# Designing a nanobody against a bacterial hemoglobin

The target is a hemoglobin from Alphaproteobacteria, possibly one domain of the full protein. The binder is a 119-residue nanobody whose binding loops are CDR1, CDR2 and CDR3.

Target sequence: MTSILDQIGGEEALRRLVNRFYDLVETDPRGRQILHLHFRGHGLSHVREEQFNFLSGFLGGRRYYLEKHGNMDVKTMHAHIPIRAGDADDWLALMDQAILDCGLSGPHVDRMRATFTRVAHVLVNDLPASGIPA

Starting nanobody: EVQLVESGGGLVQPGRSLTLSCAASGFDVEYFRLGWYRQAPGKQRELVAAISLLRKIYADSVKGRFTISRDNAKNSIYLQMNSLRPEDTALYYCARVQGSYTDTGQNYWGQGTQVTVSS

The predicted pose of the binder on its target:
């Protein structure tokens, strides 16, 4: 069975997508909160590689993130980071734009996008803004 | 295949109400951003209202008068338009939003439904 990762063009395509997404995060006003949440998480120095590693396994490819960290439970990983509904919507909108910018389309991309939406919904929480990431 | 079909437009007097419907196929409306846009003669197409998983957005000109909603079981979105004014006259389009609400070149569009508000 062909993974979603294979269908979008493998690791090379995913790396382009991740890089474009973070380019948008760095330049779009909506990206400031996303960057702030990364500072409260694990900092910015490795964010593109960490996101690539996670999404590779998430989309059915090699599970680099699990290999490195021993865990891919997104809910637990974000338990101490205050994520509100607006944060999730902004992330999804910037990812939508990155997908467009990379020329990705079709039923497999729609399935990927719907999965991102379901995960983003699960991650929304009511933590105070002062939370400290693990 | 993504398809969007609008209905419910018509001719109404100022102050009256209309409900627009958009039936979607080829995707689940719950997981995508969708919007109502309108285009009056001689004007550019503009966002009227949008709905995402967790938020609703309205143009300032329609806040308090228009309500967007979603029915996942019918795979449809709606625009309830109350207190209609002549300046609401336009061709109303349903869209699946692919980029920003203003970067509309890759949206999926319906064919539109006409709303005319006049005495």
């Amino acid at each position: 069975m062909t993974s979603i990762l294979d269908q979008i063009g493998g690791e090379e395509a995913l790396r382009r997508l991740v890089n474009r997404f973070y380019d948008l995060v760095e330049t779009d006003p909506r990206g400031r909160q996303i960057l702030h949440l990364h500072f409260r998480g694990h900092g910015l120095s490795h964010v593109r590689e960490e996101q690539f590693n996670f999404l590779s396994g998430f989309l059915g490819g090699r599970r680099y993130y699990l290999e490195k960290h021993g865990n891919m439970d997104v809910k637990t990983m974000h338990a101490h980071i205050p994520i509100r509904a607006g944060d999730a919507d902004d992330w999804l909108a910037l990812m939508d734009q990155a997908i467009l910018d990379c020329g990705l389309s079709g039923p497999h991309v729609d399935r990927m996008r719907a999965t991102f939406t379901r995960v983003a919904h699960v991650l929304v929480n009511d933590l105070p803004a002062s939370g400290i990431p693990a | 295949e993504v398809q969007l079909v609008e209905s419910g437009g018509g001719l109404v007097q100022p102050g009256r109400s209309l409900t627009l419907s958009c039936a979607a196929s080829g995707f689940d409306v719950e997981y995508f951003r969708l919007g109502w846009y309108r285009q009056a003669p001689g004007k550019q197409r503009e966002l009227v209202a949008a709905i995402s998983l967790l938020r609703k957005i309205y143009a300032d000109s329609v806040k308090g008068r228009f309500t967007i909603s979603r029915d996942n079981a019918k795979n449809s979105i709606y625009l309830q338009m109350n207190s209609l004014r002549p300046e609401d006259t336009a061709l109303y389009y349903c869209a699946r939003v692919q980029g920003s609400y203003t970067d509309t070149g890759q949206n999926y569009w319906g064919q539109g439904t006409q709303v005319t508000v006049s005495s």

The site is almost entirely helical. One stretch runs from target A85 to D101 and is rich in aspartates, while another runs from D110 to V124. Numbering is sequential along each chain and follows no antibody scheme.

All structures and binding effects here, however plausible, are computed predictions and have not been measured. Each round makes one swap in the current lead, the best nanobody so far.

## CDR3 and CDR2 along the acidic stretch

Round 1. Binder D103, in CDR3, only grazes target Q97. Does D103N send predicted binding up or down, or leave it flat?

Prediction: Flat. N103 forms a hydrogen bond to target Q97, but such a bond may do little more than replace one with water. The current lead stays.

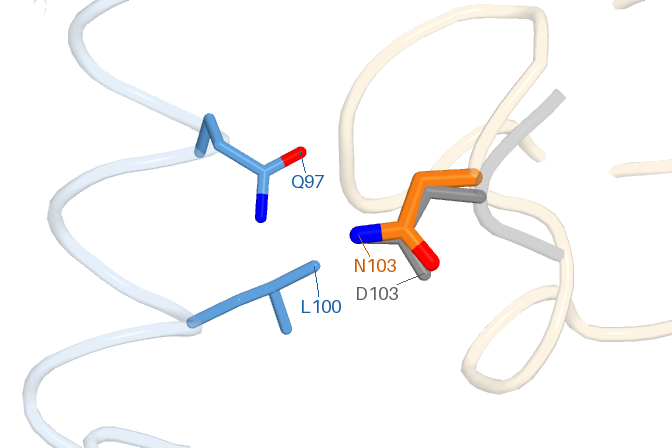
D103N near target Q97 and L100, with the old side chain gray, the new one orange and target residues blue. Here and below, any dashes link polar atoms that lie close in one sampled model; the text goes by what most predictions agree on, which may be fewer bonds.

Round 2. Binder G99, in CDR3, lightly brushes target Q97 and L100. Should we expect G99W to boost binding?

Prediction: No, expect a steep decline. The variant cannot be placed reliably on the target, so its contacts are unknown. The loop may need glycine's small size or backbone freedom, and G99 stays.

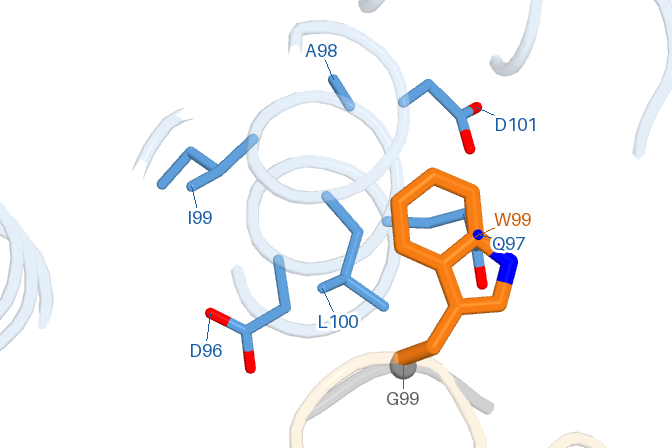
G99W laid onto the earlier design's pose, beside target residues D96 through D101.

Round 3. Binder S52, in CDR2, hydrogen-bonds to target D89. Does S52Y reduce the nanobody's modelled hold?

Prediction: Yes, the hold is greatly reduced. No trustworthy bound arrangement emerges, and the swap is dropped. Tyrosine also carries a hydroxyl, but its ring probably cannot fit where serine reaches the aspartate.

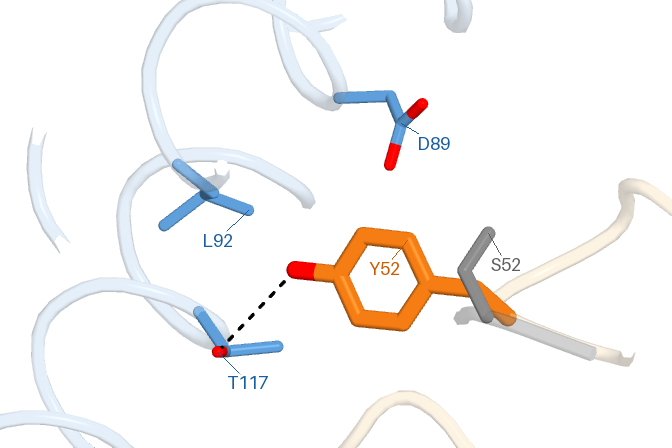
S52Y with target D89, L92 and T117.

Round 4. Binder Q106, in CDR3, rests against target L100. Say we introduce Q106G: is a gain, a loss or no real change in binding expected?

Prediction: A gain, and this variant becomes the current lead. G106 hardly meets target L100, so the contacts do not explain the improvement. Glycine may let the loop settle more comfortably.

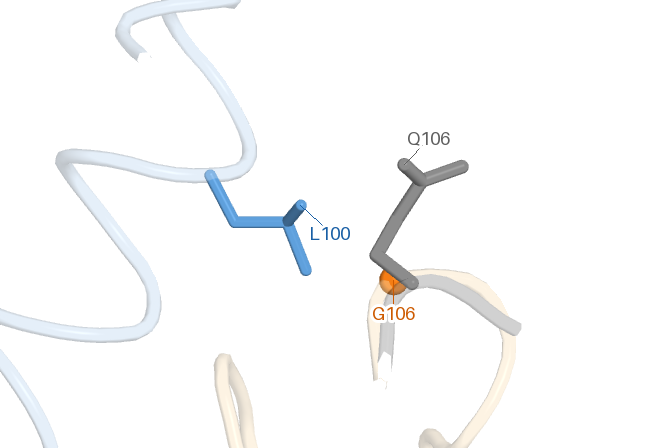
Q106G beside target L100.

## CDR1 at target T117

Round 5. Binder Y31 lies against target A114, T117 and R118, with a backbone hydrogen bond to T117. Does Y31L enhance predicted binding?

Prediction: Yes, it enhances binding, and Y31L joins Q106G in the current lead. L31 keeps those contacts and adds a backbone hydrogen bond to target R113. Binder F32 now meets target A114, while binder L53 and L54 gain backbone hydrogen bonds to target D89.

Binder R96 is no longer close to the similarly charged target R113, though binder Q98 loses its hydrogen bond to that arginine. The smaller leucine seems to let the whole nanobody seat better.

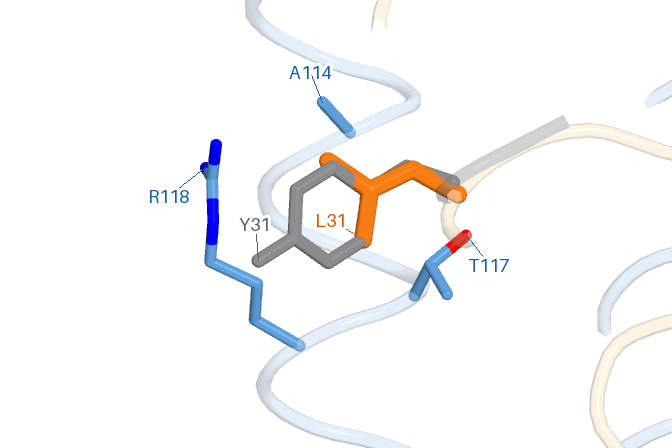
Y31L with target A114, T117 and R118.

## CDR3 around target Q97 and L100

Round 6. Binder G105 makes no lasting contact with the target. Would G105T be a gain or a loss for computed binding?

Prediction: Neither one. T105 leans on target L100, while binder D103 loses both a hydrogen bond to target Q97 and its closeness to the negative target D101. These changes may cancel, and the current lead stands.

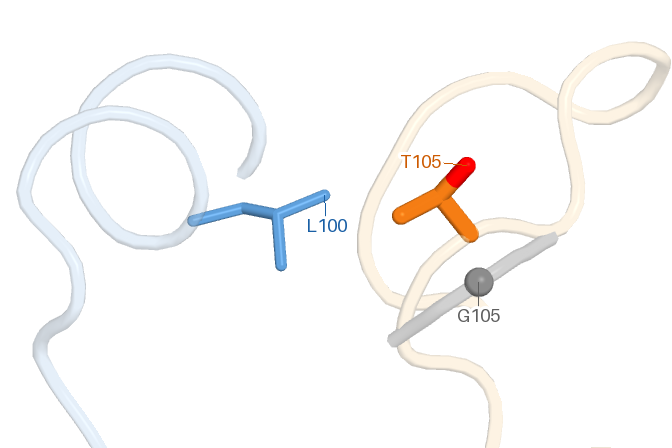
G105T beside target L100.

Round 7. Binder G99 still just skims target Q97 and L100. With G99Y, is modelled binding up, down or flat?

Prediction: Down, by a lot. As with tryptophan, there is no dependable placement on the target, which suggests that this part of the loop cannot house a large ring. G99 is retained.

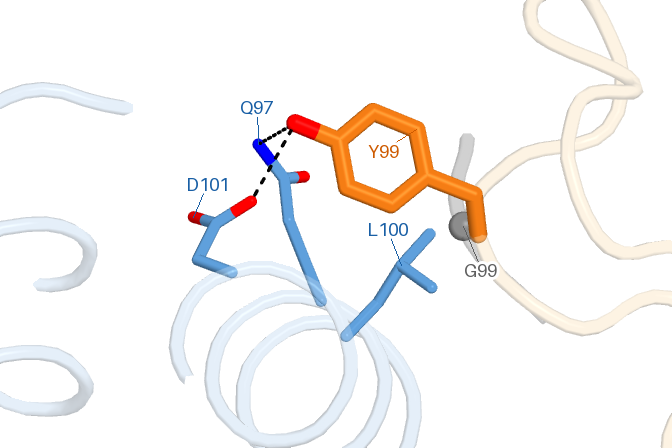
G99Y with target Q97, L100 and D101.

Round 8. G99S puts a small polar side chain at that same binder position, which grazes target Q97 and L100. Should we expect a boost in binding?

Prediction: No, expect a large decline. S99 hydrogen-bonds to target Q97, but binder L53, L54 and R55 lose their backbone hydrogen bonds to target D89, and binder R33 comes near the likewise positive target R30.

Since even serine is costly, the loop probably depends on glycine's backbone freedom or its lack of a side chain. The current lead is unchanged.

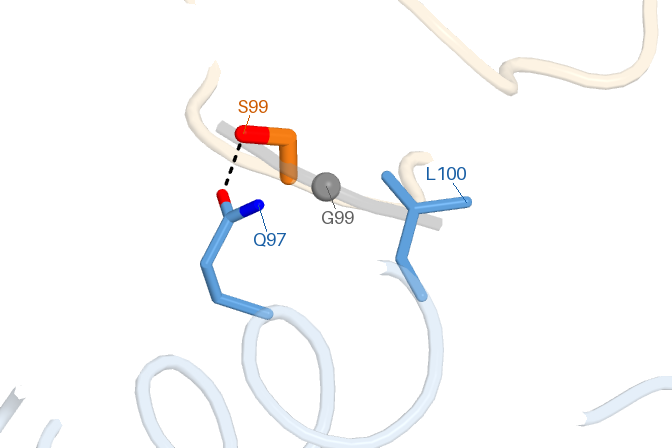
G99S with target Q97 and L100.

Round 9. In the current lead, binder D103 hydrogen-bonds to target Q97 and sits near another negative charge, target D101. Does D103S weaken the predicted hold?

Prediction: No, the hold is about the same. S103 has no persistent target contact, so losing the bond may be offset by relief from repulsion. D103 stays.

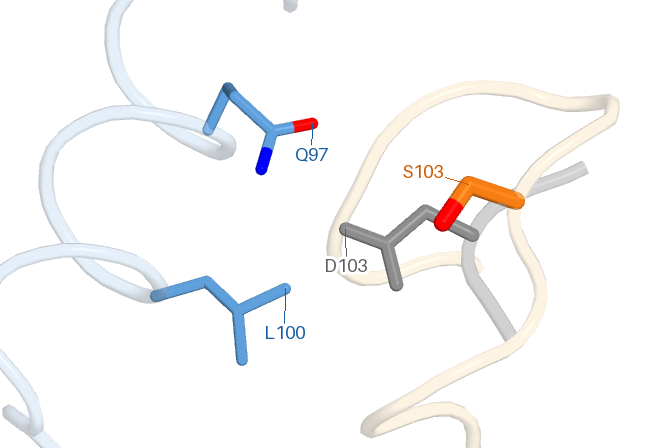
D103S with target Q97 and L100.

Round 10. Say we make D103E, lengthening the binder side chain that bonds to target Q97 near target D101. Gain, loss or no real change in expected binding?

Prediction: No real change, and the swap is not kept. E103 only brushes target Q97. With asparagine, serine and glutamate all faring like aspartate, this position appears to contribute little overall.

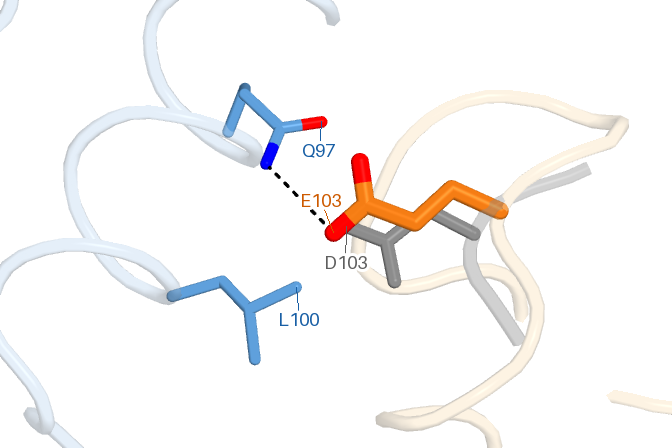
D103E with target Q97 and L100.

## The loops across both helical stretches

Round 11. Binder L54, in CDR2, touches target A85 and makes a backbone hydrogen bond to target D89. Does L54Y enhance modelled binding?

Prediction: Yes, binding improves, and the swap enters the current lead. Y54 keeps the backbone bond, nestles against target A85, A88, D89, H121 and V124, and hydrogen-bonds to H121. Its ring likely fills space between the two stretches while offering the histidine a polar partner.

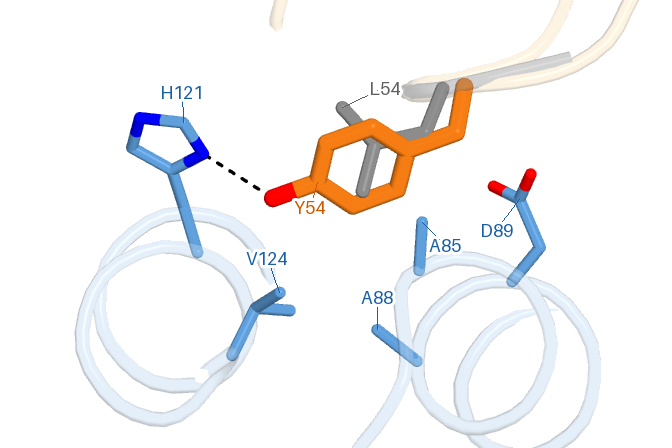
L54Y with target A85, A88, D89, H121 and V124.

Round 12. With Y54 in place, binder G105 still lacks a stable target contact. Would G105T now be a gain or a loss for predicted binding?

Prediction: Neither one. T105 again meets target L100, but this time binder S100 loses a backbone hydrogen bond to target Q97. It looks like another even trade, and G105 stays.

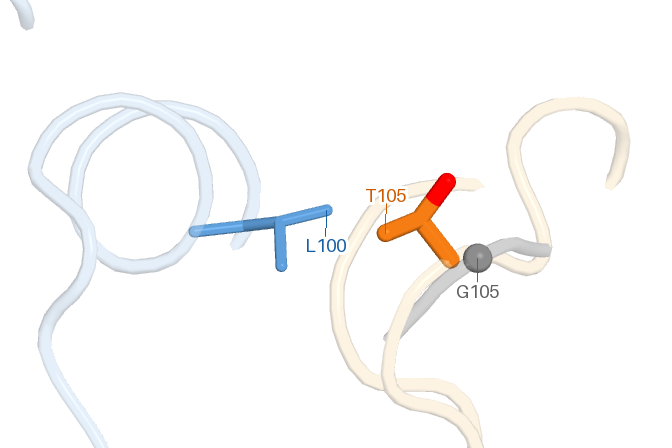
G105T shown with target L100.

Round 13. Binder Q98, in CDR3, makes only faint contact with target D96, Q97 and L100. Is computed binding up, down or flat with Q98F?

Prediction: Sharply down. F98 presses against target D96, I99, L100 and R113, while binder R33 loses its packing against target D96. The nonpolar ring may be crowding a charged patch and disturbing the arginine's fit. The swap is discarded.

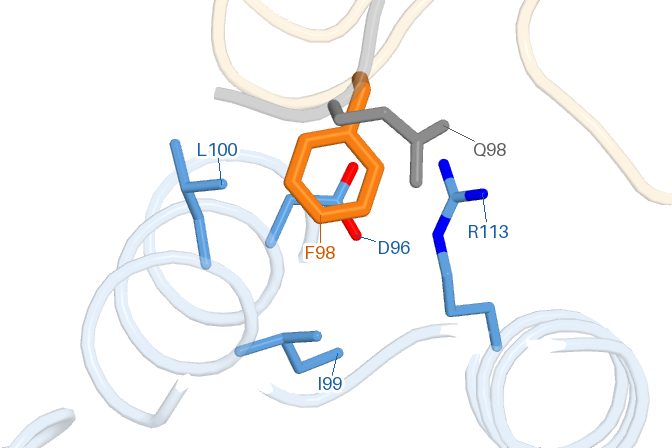
Q98F with target D96, I99, L100 and R113.

Round 14. Binder E30, in CDR1, scarcely reaches target T117. Should we expect the charge reversal E30K to boost binding?

Prediction: No, expect essentially no change. K30 is just as marginal a neighbor of target T117, and probably faces mostly water, where either charge is tolerated. The current lead keeps E30.

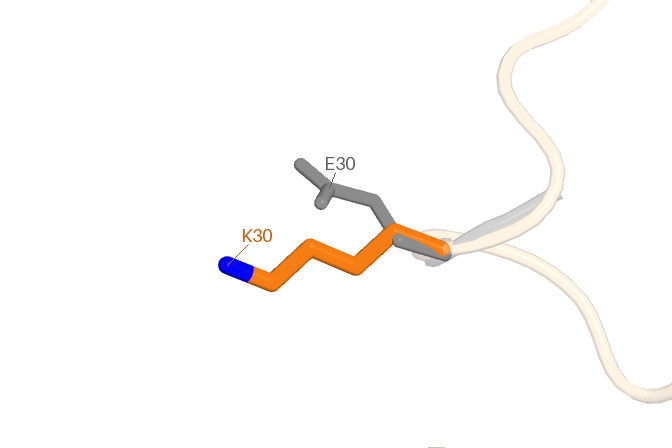
E30K, with no target residue close enough to be drawn.

Round 15. Binder R33, in CDR1, lies against target A93 and D96 and forms a salt bridge with D96, though it is near the positive target R113. Does R33H loosen the modelled hold?

Prediction: Yes, the hold is reduced, so R33 stays. H33 only skims target D89, L92, A93, D96 and R113. Binder D103 settles against target Q97, while binder S100 loses its backbone bond there. The shorter, mostly neutral histidine gives up the salt bridge and close packing, which likely outweighs any relief from repulsion.

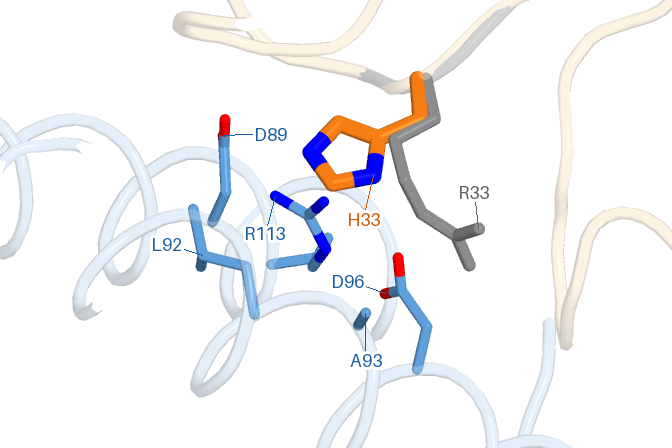
R33H with target D89, L92, A93, D96 and R113.

## The whole interface

The best design carries Y31L, L54Y and Q106G, and is predicted to bind far better than the starting nanobody, with a confidently modelled interface.

Final nanobody: EVQLVESGGGLVQPGRSLTLSCAASGFDVELFRLGWYRQAPGKQRELVAAISLYRKIYADSVKGRFTISRDNAKNSIYLQMNSLRPEDTALYYCARVQGSYTDTGGNYWGQGTQVTVSS

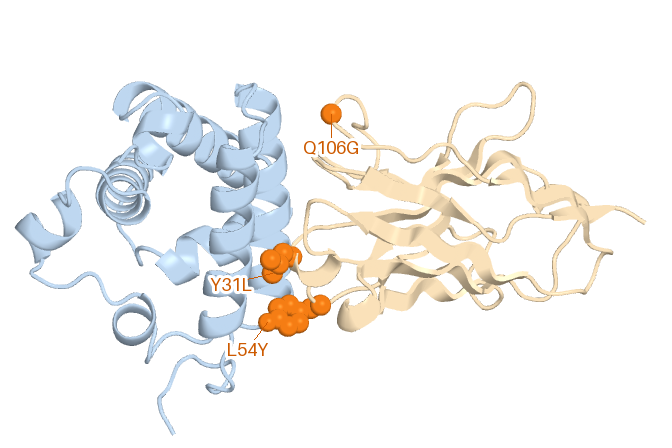
The final complex, with the target pale blue, the binder pale orange and the side chains that differ from the start as orange spheres.

What does this target want from a binder? The predictions favor a CDR2 built around target D89, with a small hydrogen-bonding serine at binder position 52 and backbone bonds from positions 53 to 55. Tyrosine at 54 spans the gap from target A85 to H121. In CDR1, they favor leucine over tyrosine at 31, against target A114, T117 and R118, and a long, positive arginine at 33 for target D96. Binder R55 and R96 also form salt bridges, with target D90 and D110 respectively, although no swap tests them.

In CDR3, the predictions favor glycine at binder positions 99 and 106. They are indifferent to the swaps tried at 103 and 105, as at 30 in CDR1. They argue against replacing binder G99, putting aromatic rings at 52 or 98, or trading R33 for histidine. An added contact seems to help only when the rest of the interface stays seated.